Substitutions in a minibinder against a DUF4143 domain-containing protein

Target, a bacterial DUF4143 domain-containing protein: MNPKKVYCVDNGVVFVTSPSFTRDEGRRLENMVFAELRRRYSEIFYYNENRKECDFIVVRNSVPQLAIQVCYALTAENRKREVDGLLDALSFFKMGHGLILTYNQHDKFSVGDKTIEALPVSEYFKD

Starting binder: MALLSSSSGRALLAFKTEDGEIYYALLSKKEAKKLQRILKENGIDKPEFKNVEEYEKFVKKLRQ

The predicted pose of the binder on its target:
């Protein structure tokens, strides 16, 4: 674990100053989303088809209803992969809307007839 | 075809027809284990079906 001298605001801030720390925060964010989704929905699945990945497919009444990517930060290096994975899941399940849950980024855009919204995890689950 | 897994050990077996219709089977943990055994025995990653009837027959077999 990281040394205490990297604390800034509270004991958790250490994670913002390291590349491996960013990877840990990505995993933590995914775990937070999964935990919250499980509280709200009974069935949550991982999508991995045709080399395309989407973190969570939420199923209700035996019907897929939500497709969610979790991405701490969308960057020039990962944006295509994250979006393409989400689009593949949306296409397969005939969904019109998809979510990218982030640490602090907002965006909304369309690809074909699909609408993708990126917003912070904390904002999506604020209720 | 899509075969999705959950952390609970359950699975979603989805079949998409050429017309674009999608059929879903939500498999219990027991059914998902049976499916994995069948796939391993046949050396395949996921099942393929010609039509809805074949898919439904396969799902019924998993649930026996």
């Amino acid at each position: 674990m990281n040394p205490k001298k990297v604390y800034c605001v509270d004991n958790g801030v250490v994670f913002v100053t390291s590349p491996s720390f960013t990877r840990d925060e990505g995993r933590r964010l995914e775990n937070m989303v999964f935990a919250e989704l499980r509280r709200r929905y009974s069935e949550i699945f991982y999508y991995n088809e045709n080399r395309k990945e989407c973190d969570f497919i939420v199923v209700r009444n035996s019907v897929p209803q939500l497709a969610i990517q979790v991405c701490y930060a969308l960057t020039a290096e990962n944006r295509k992969r994250e979006v393409d994975g989400l689009l593949d899941a949306l296409s397969f399940f005939k969904m019109g809307h998809g979510l990218i849950l982030t640490y602090n980024q907002h965006d909304k855009f369309s690809v074909g007839d699909k609408t993708i919204e990126a917003l912070p995890v904390s904002e999506y689950f604020k209720d | 075809m899509a075969l999705l897994s959950s952390s609970s050990g359950r699975a979603l077996l989805a079949f998409k027809t050429e017309d674009g219709e999608i059929y879903y089977a939500l498999l219990s943990k027991k059914e998902a284990k049976k499916l994995q055994r069948i796939l391993k025995e046949n050396g395949i990653d996921k099942p393929e079906f010609k039509n809805v009837e074949e898919y439904e027959k396969f799902v019924k077999k998993l649930r026996q």

Every structure and binding outcome here was predicted by modelling, and none was measured.

Mutant 1. With L to R at position 3 of the binder, predicted binding weakened. L3, in the first strand, had hydrogen-bonded through its backbone to target E49. Arginine could in principle do the same, so that contact did not explain the result, and the mutant could not be placed reliably. The starting binder remained the template, the best design so far.

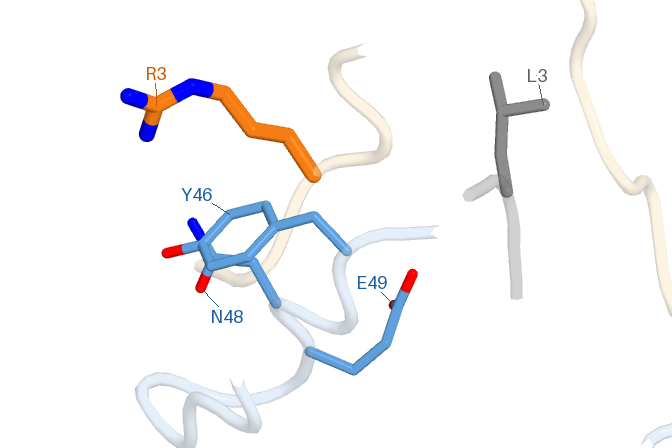
L to R at position 3, overlaid on the template's pose, with the old side chain gray, the new one orange and target Y46, N48 and E49 blue. Throughout, dashed lines are the polar contacts of just the one model drawn; the text counts only contacts that most of the models share.

Mutant 2. In this model, A to G at position 11 appeared to leave the binder worse at binding the target. A11 had only grazed target F45, and no dependable complex emerged with glycine. Its flexibility may have loosened the second strand. Alanine stayed.

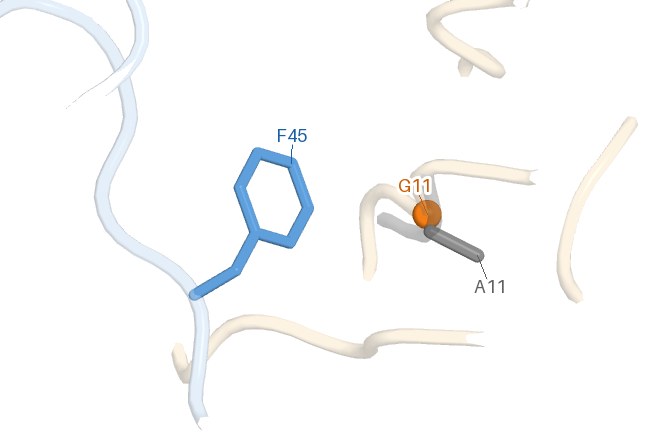
A to G at position 11, beside target F45.

Mutant 3. Introducing L to K at position 4 was predicted to lower binding. L4, in the first strand, had nestled among target F45, Y46, Y47, I57 and F93. The mutant's placement was uncertain, but burying a charge in this largely aromatic patch would probably have been costly. Leucine was retained.

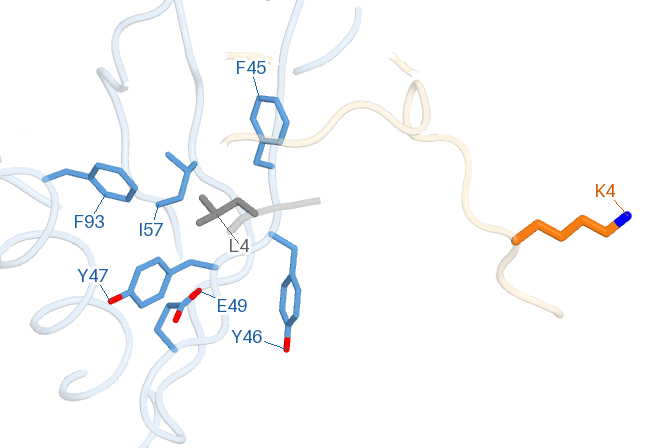
L to K at position 4, overlaid on the template's pose among target F45, Y46, Y47, I57 and F93.

Mutant 4. When the binder took on K to I at position 16, the computed result was weaker binding. K16, in the second strand, had rested against target F92 and hydrogen-bonded to the backbone of target S91 and F92. An isoleucine side chain cannot donate such bonds, which may explain why no convincing pose was found. Lysine stayed.

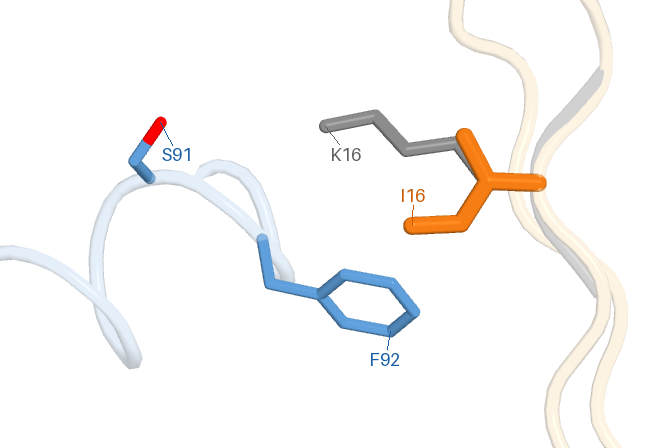
K to I at position 16, overlaid on the template's pose near target S91 and F92.

Mutant 5. The mutant with M to F at position 1 was a worse predicted binder than the template and was set aside. M1, at the start of the first strand, had only brushed target E49 and F92. With no trustworthy pose for the mutant, these marginal contacts left the loss unexplained.

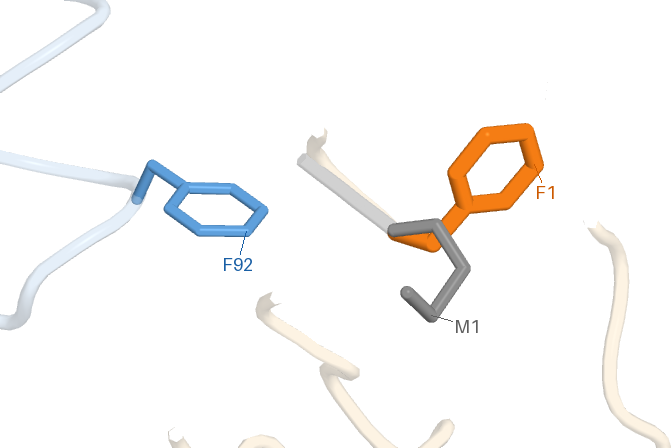
M to F at position 1, near target F92.

Mutant 6. Against the template, A to F at position 14 likely lost on predicted binding. The methyl group of A14, in the second strand, had sat against target F92. The mutant found no clear docking position, perhaps because a ring needed more room than this spot offered. Alanine was kept.

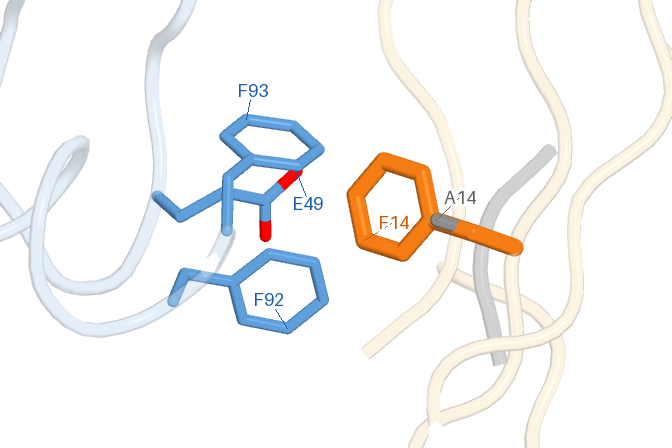
A to F at position 14, overlaid on the template's pose near target E49, F92 and F93.

Mutant 7. With L to D at position 4, S to K at position 6 and A to K at position 14, modelled binding weakened. Binder L4 had occupied the aromatic patch, while S6 had touched target F45 and A14 target F92. Three charges on this nonpolar surface plausibly disrupted packing, though the pose was unreliable and their effects could not be separated. None was kept.

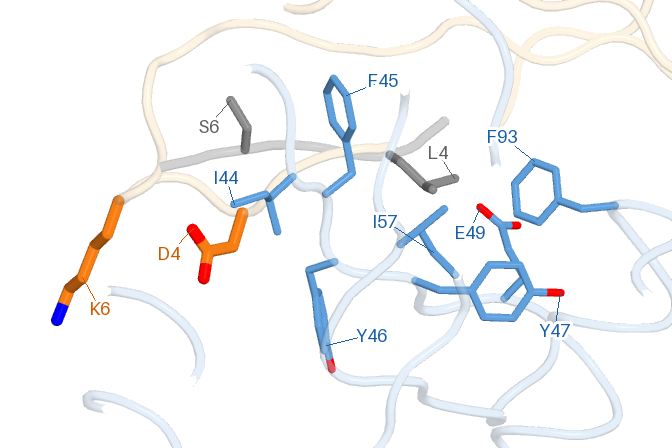
L to D at position 4 and S to K at position 6, overlaid on the template's pose near target I44, F45, Y46, Y47 and F93.

Mutant 8. In this model, L to R at position 26 appeared to leave binding about the same. L26, in the third strand, had leaned on target F45. Arginine instead formed a salt bridge with target E43 and a hydrogen bond to target S62. Meanwhile, binder R10 lost its packing against target E43, as did binder L12 against target F93. Gains and losses seemed to cancel, and the template was unchanged.

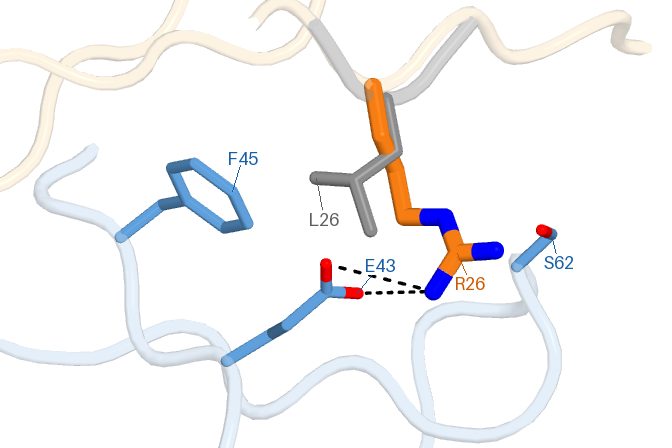
L to R at position 26, with target E43, F45 and S62.

Mutant 9. Introducing S to P at position 7 was predicted to raise binding greatly. S7, in the loop after the first strand, had scarcely reached target F34. Proline packed against both F34 and Y46 of the target, and binder S6 gained a hydrogen bond to the backbone of target I44. The proline ring probably gave the aromatic residues a nonpolar partner while steadying the neighbouring backbone. This mutant became the template.

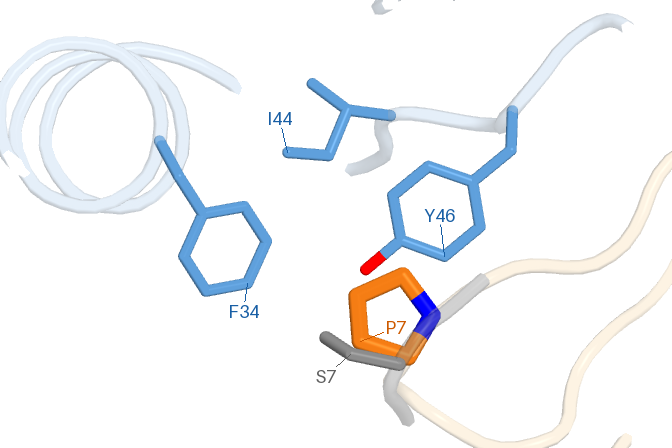
S to P at position 7, with target F34, I44 and Y46.

Mutant 10. When the binder took on L to T at position 4, P to K at position 7 and L to S at position 26, the result was a large loss of predicted binding. Binder L4 and L26 had both contacted target F45, and P7 had covered target F34 and Y46. No reliable complex was obtained, presumably because three nonpolar side chains became polar at once. All three substitutions were dropped.

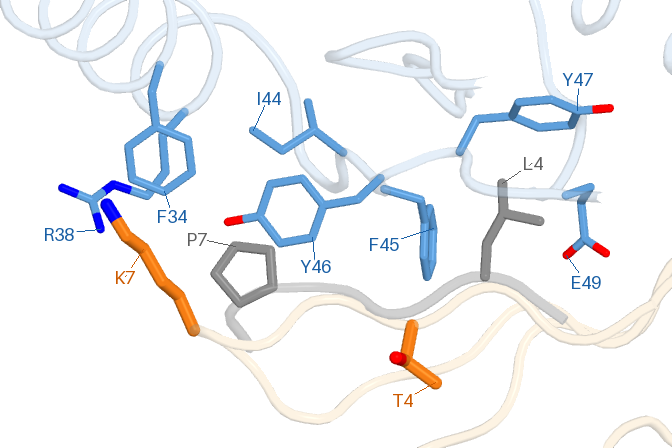
L to T at position 4 and P to K at position 7, overlaid on the template's pose near target F34, F45, Y46 and Y47.

Mutant 11. The mutant with L to I at position 4, I to V at position 22 and Y to I at position 24 was a far worse predicted binder than the template and was discarded. Binder L4 had filled the aromatic patch; in the third strand, I22 had met target F93 and K94, and Y24 target P64 and F93. All the replacements were hydrophobic, suggesting that shape also mattered, but the pose was uncertain and no single substitution could be blamed.

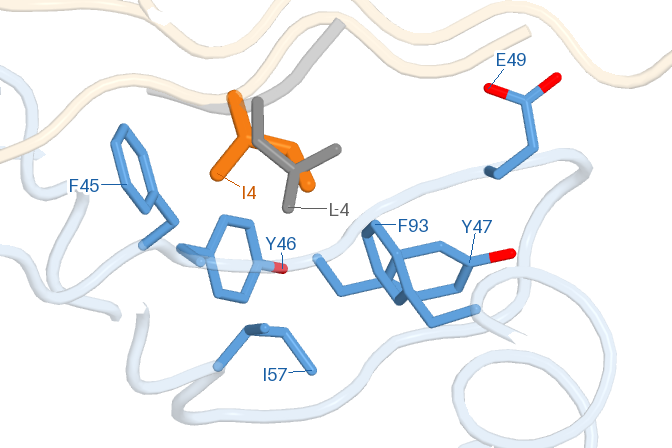
L to I at position 4, among target F45, Y46, Y47, I57 and F93.

Mutant 12. Against the template, M to R at position 1 likely lost heavily on predicted binding. M1 had made only glancing contact with target E49 and F92. Although arginine might have paired with the glutamate, the mutant had no credible pose. The contacts again failed to explain this position's sensitivity, and methionine stayed.

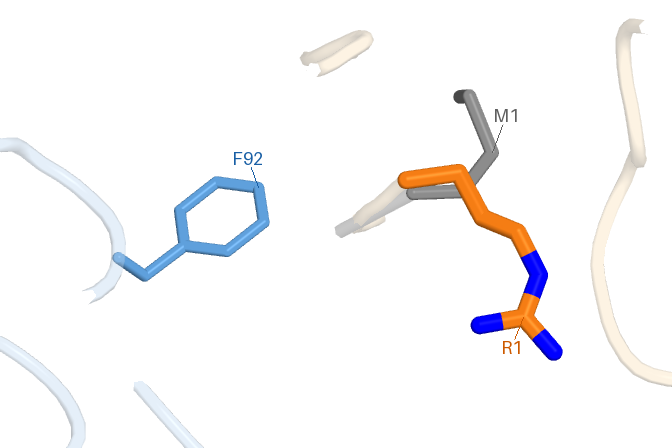
M to R at position 1, overlaid on the template's pose near target F92.

Mutant 13. With A to M at position 11, K to V at position 16 and Y to F at position 24, computed binding weakened. In the binder, M11 still only skimmed target F45, F24 preserved the packing against target P64 and F93, and L26 gained contact with target S62. Binder V16 touched target F92 but lacked lysine's hydrogen bonds to the target backbone. That loss was a plausible cause, consistent with mutant 4, though not isolated here. The template stood.

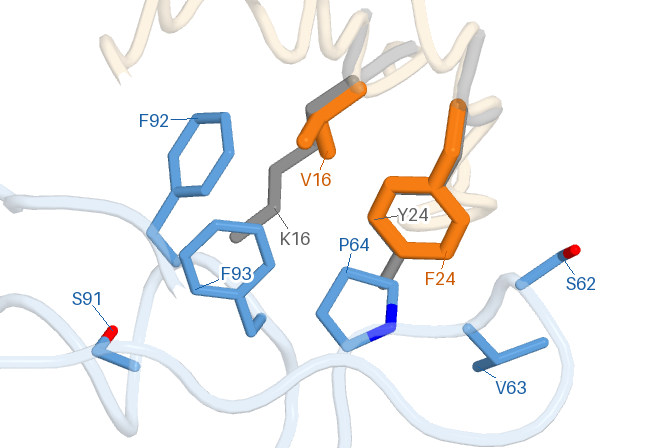
Y to F at position 24 and K to V at position 16, with target P64, S91, F92 and F93.

Mutant 14. In this model, S to P at position 6 appeared to leave the binder far worse at binding the target. S6, ending the first strand, had contacted target F45 and hydrogen-bonded to target E43 and the backbone of target I44. Proline has neither a hydroxyl nor a backbone NH and fits strands poorly, which may be why the mutant could not be docked with confidence. Serine was retained.

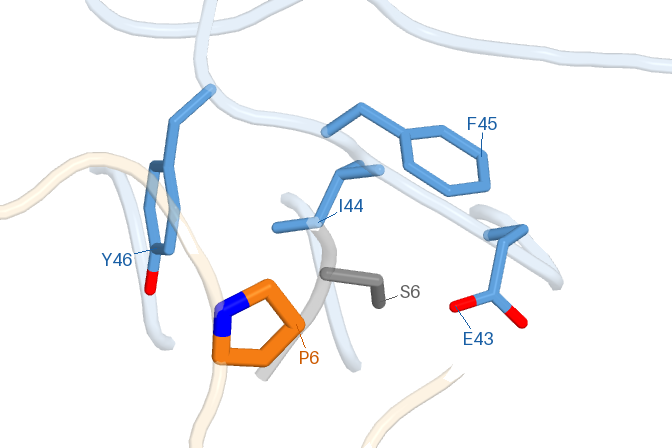
S to P at position 6, overlaid on the template's pose near target E43, I44, F45 and Y46.

Mutant 15. Introducing L to V at position 3, A to Q at position 11 and L to E at position 12 was predicted to lower binding sharply. Binder L3 had made its backbone bond to target E49, A11 had grazed target F45, and L12, in the second strand, had packed against target F45 and F93. A carboxylate beside those rings was probably unfavorable, but the pose was unresolved and the other substitutions may have contributed. None was carried forward.

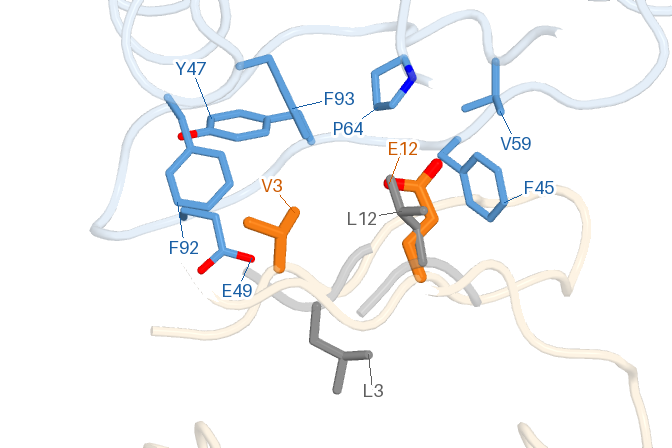
L to E at position 12 and L to V at position 3, overlaid on the template's pose near target F45, Y47, E49 and F93.

Mutant 16. When the binder took on S to D at position 8, T to D at position 17 and Y to P at position 24, the result was improved predicted binding. In the binder's loop, D8 lost serine's hydrogen bond to target E43 and only brushed target S42. Binder P24 gave up tyrosine's packing against target P64 and F93, just reaching target S62, while position 17, in the second strand, had no lasting target contact either way. Elsewhere, binder R10 gained a hydrogen bond to the backbone of target S42, binder E21 a salt bridge with target K94, and binder I22 contact with target F92. Hydrogen bonds from binder S6 to target E43 and binder G20 to target K94 disappeared. The sheet may have settled differently, though no one substitution could be credited. All three entered the template.

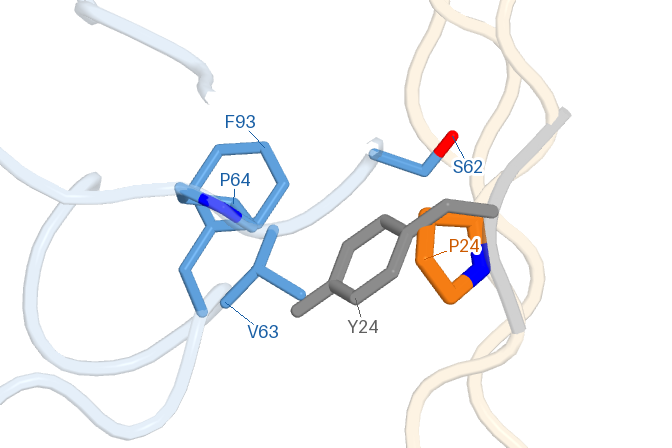
Y to P at position 24, with target S62, V63, P64 and F93.

Mutant 17. The mutant with I to V at position 22, E to N at position 48 and F to I at position 49 was a better predicted binder than the template. The smaller V22 kept isoleucine's packing against target F92 and F93 but no longer rested on target K94. Binder positions 48 and 49, in a loop, made no persistent target contact before or after. The contacts did not explain the gain, and the three substitutions were carried forward together.

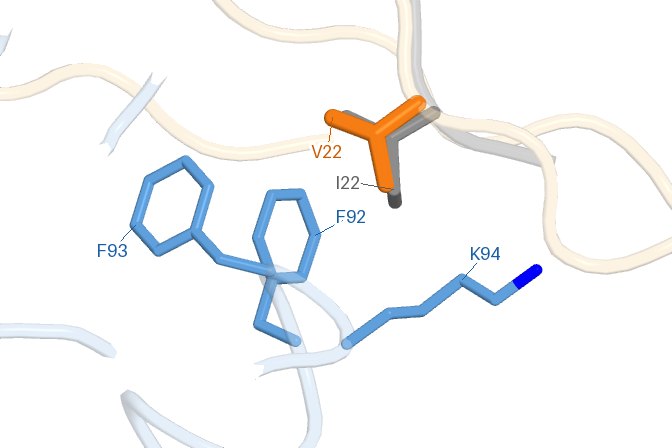
I to V at position 22, with target F92, F93 and K94.

Mutant 18. Against the template, A to M at position 14 likely lost by a wide margin on predicted binding. Alanine had touched target F92; methionine also reached target F93, and binder G20 regained its backbone bond to target K94. However, binder L12 lost contact with target F93, and binder K16 its bond to the backbone of target S91. The extra bulk probably displaced these neighbours, in keeping with the losses in mutants 6 and 7. Alanine stayed.

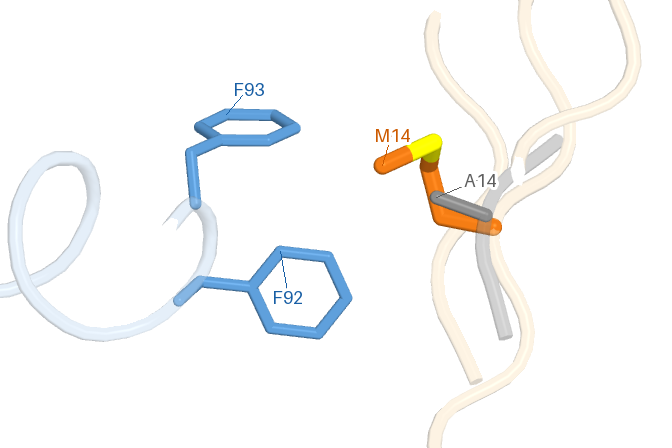
A to M at position 14, with target F92 and F93.

The best design overall was mutant 17, with a confidently modelled interface and far better predicted binding than the starting binder. It carried P7, D8, D17, V22, P24, N48 and I49.

Final binder: MALLSSPDGRALLAFKDEDGEVYPALLSKKEAKKLQRILKENGIDKPNIKNVEEYEKFVKKLRQ

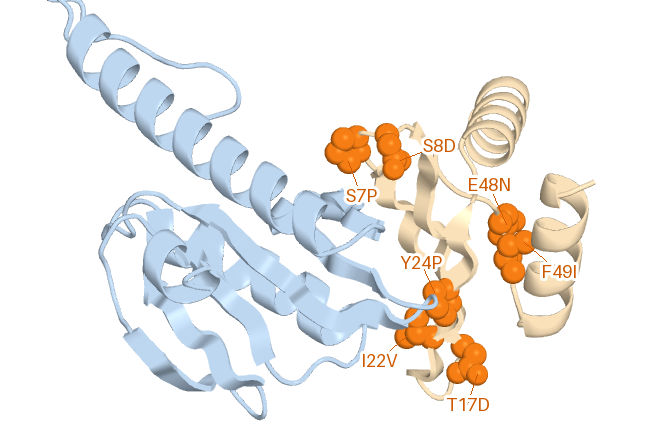
The final complex, with the target pale blue, the binder pale orange and side chains that differ from the start as orange spheres.

The predictions favored a binder sheet with a closely fitted nonpolar face over the target's aromatic residues. Binder L4 sat among target F45, Y46, Y47, I57 and F93, binder L12 spanned target F45 and F93, and the compact A14 and V22 of the binder met target F92. Proline at binder position 7, against target F34 and Y46, gave the only gain traceable to a single substitution.

Polar contacts framed this core. The backbones of binder L3 and S5 bonded to target E49 and Y46 respectively, and binder K46 paired with target E49. Serine was favored at binder position 6 and lysine at 16, both bonding to the target backbone, as binder R10 also did. Binder position 26 accepted leucine or arginine, and position 24 needed no aromatic ring, at least alongside D8 and D17.

The predictions disfavored, in the binder, charge at position 4 and possibly 12, bulk at 14, proline at 6, glycine at 11 and branched hydrophobic residues at 16. They also preferred M1 and L3 to the replacements tried, for reasons the contacts did not reveal.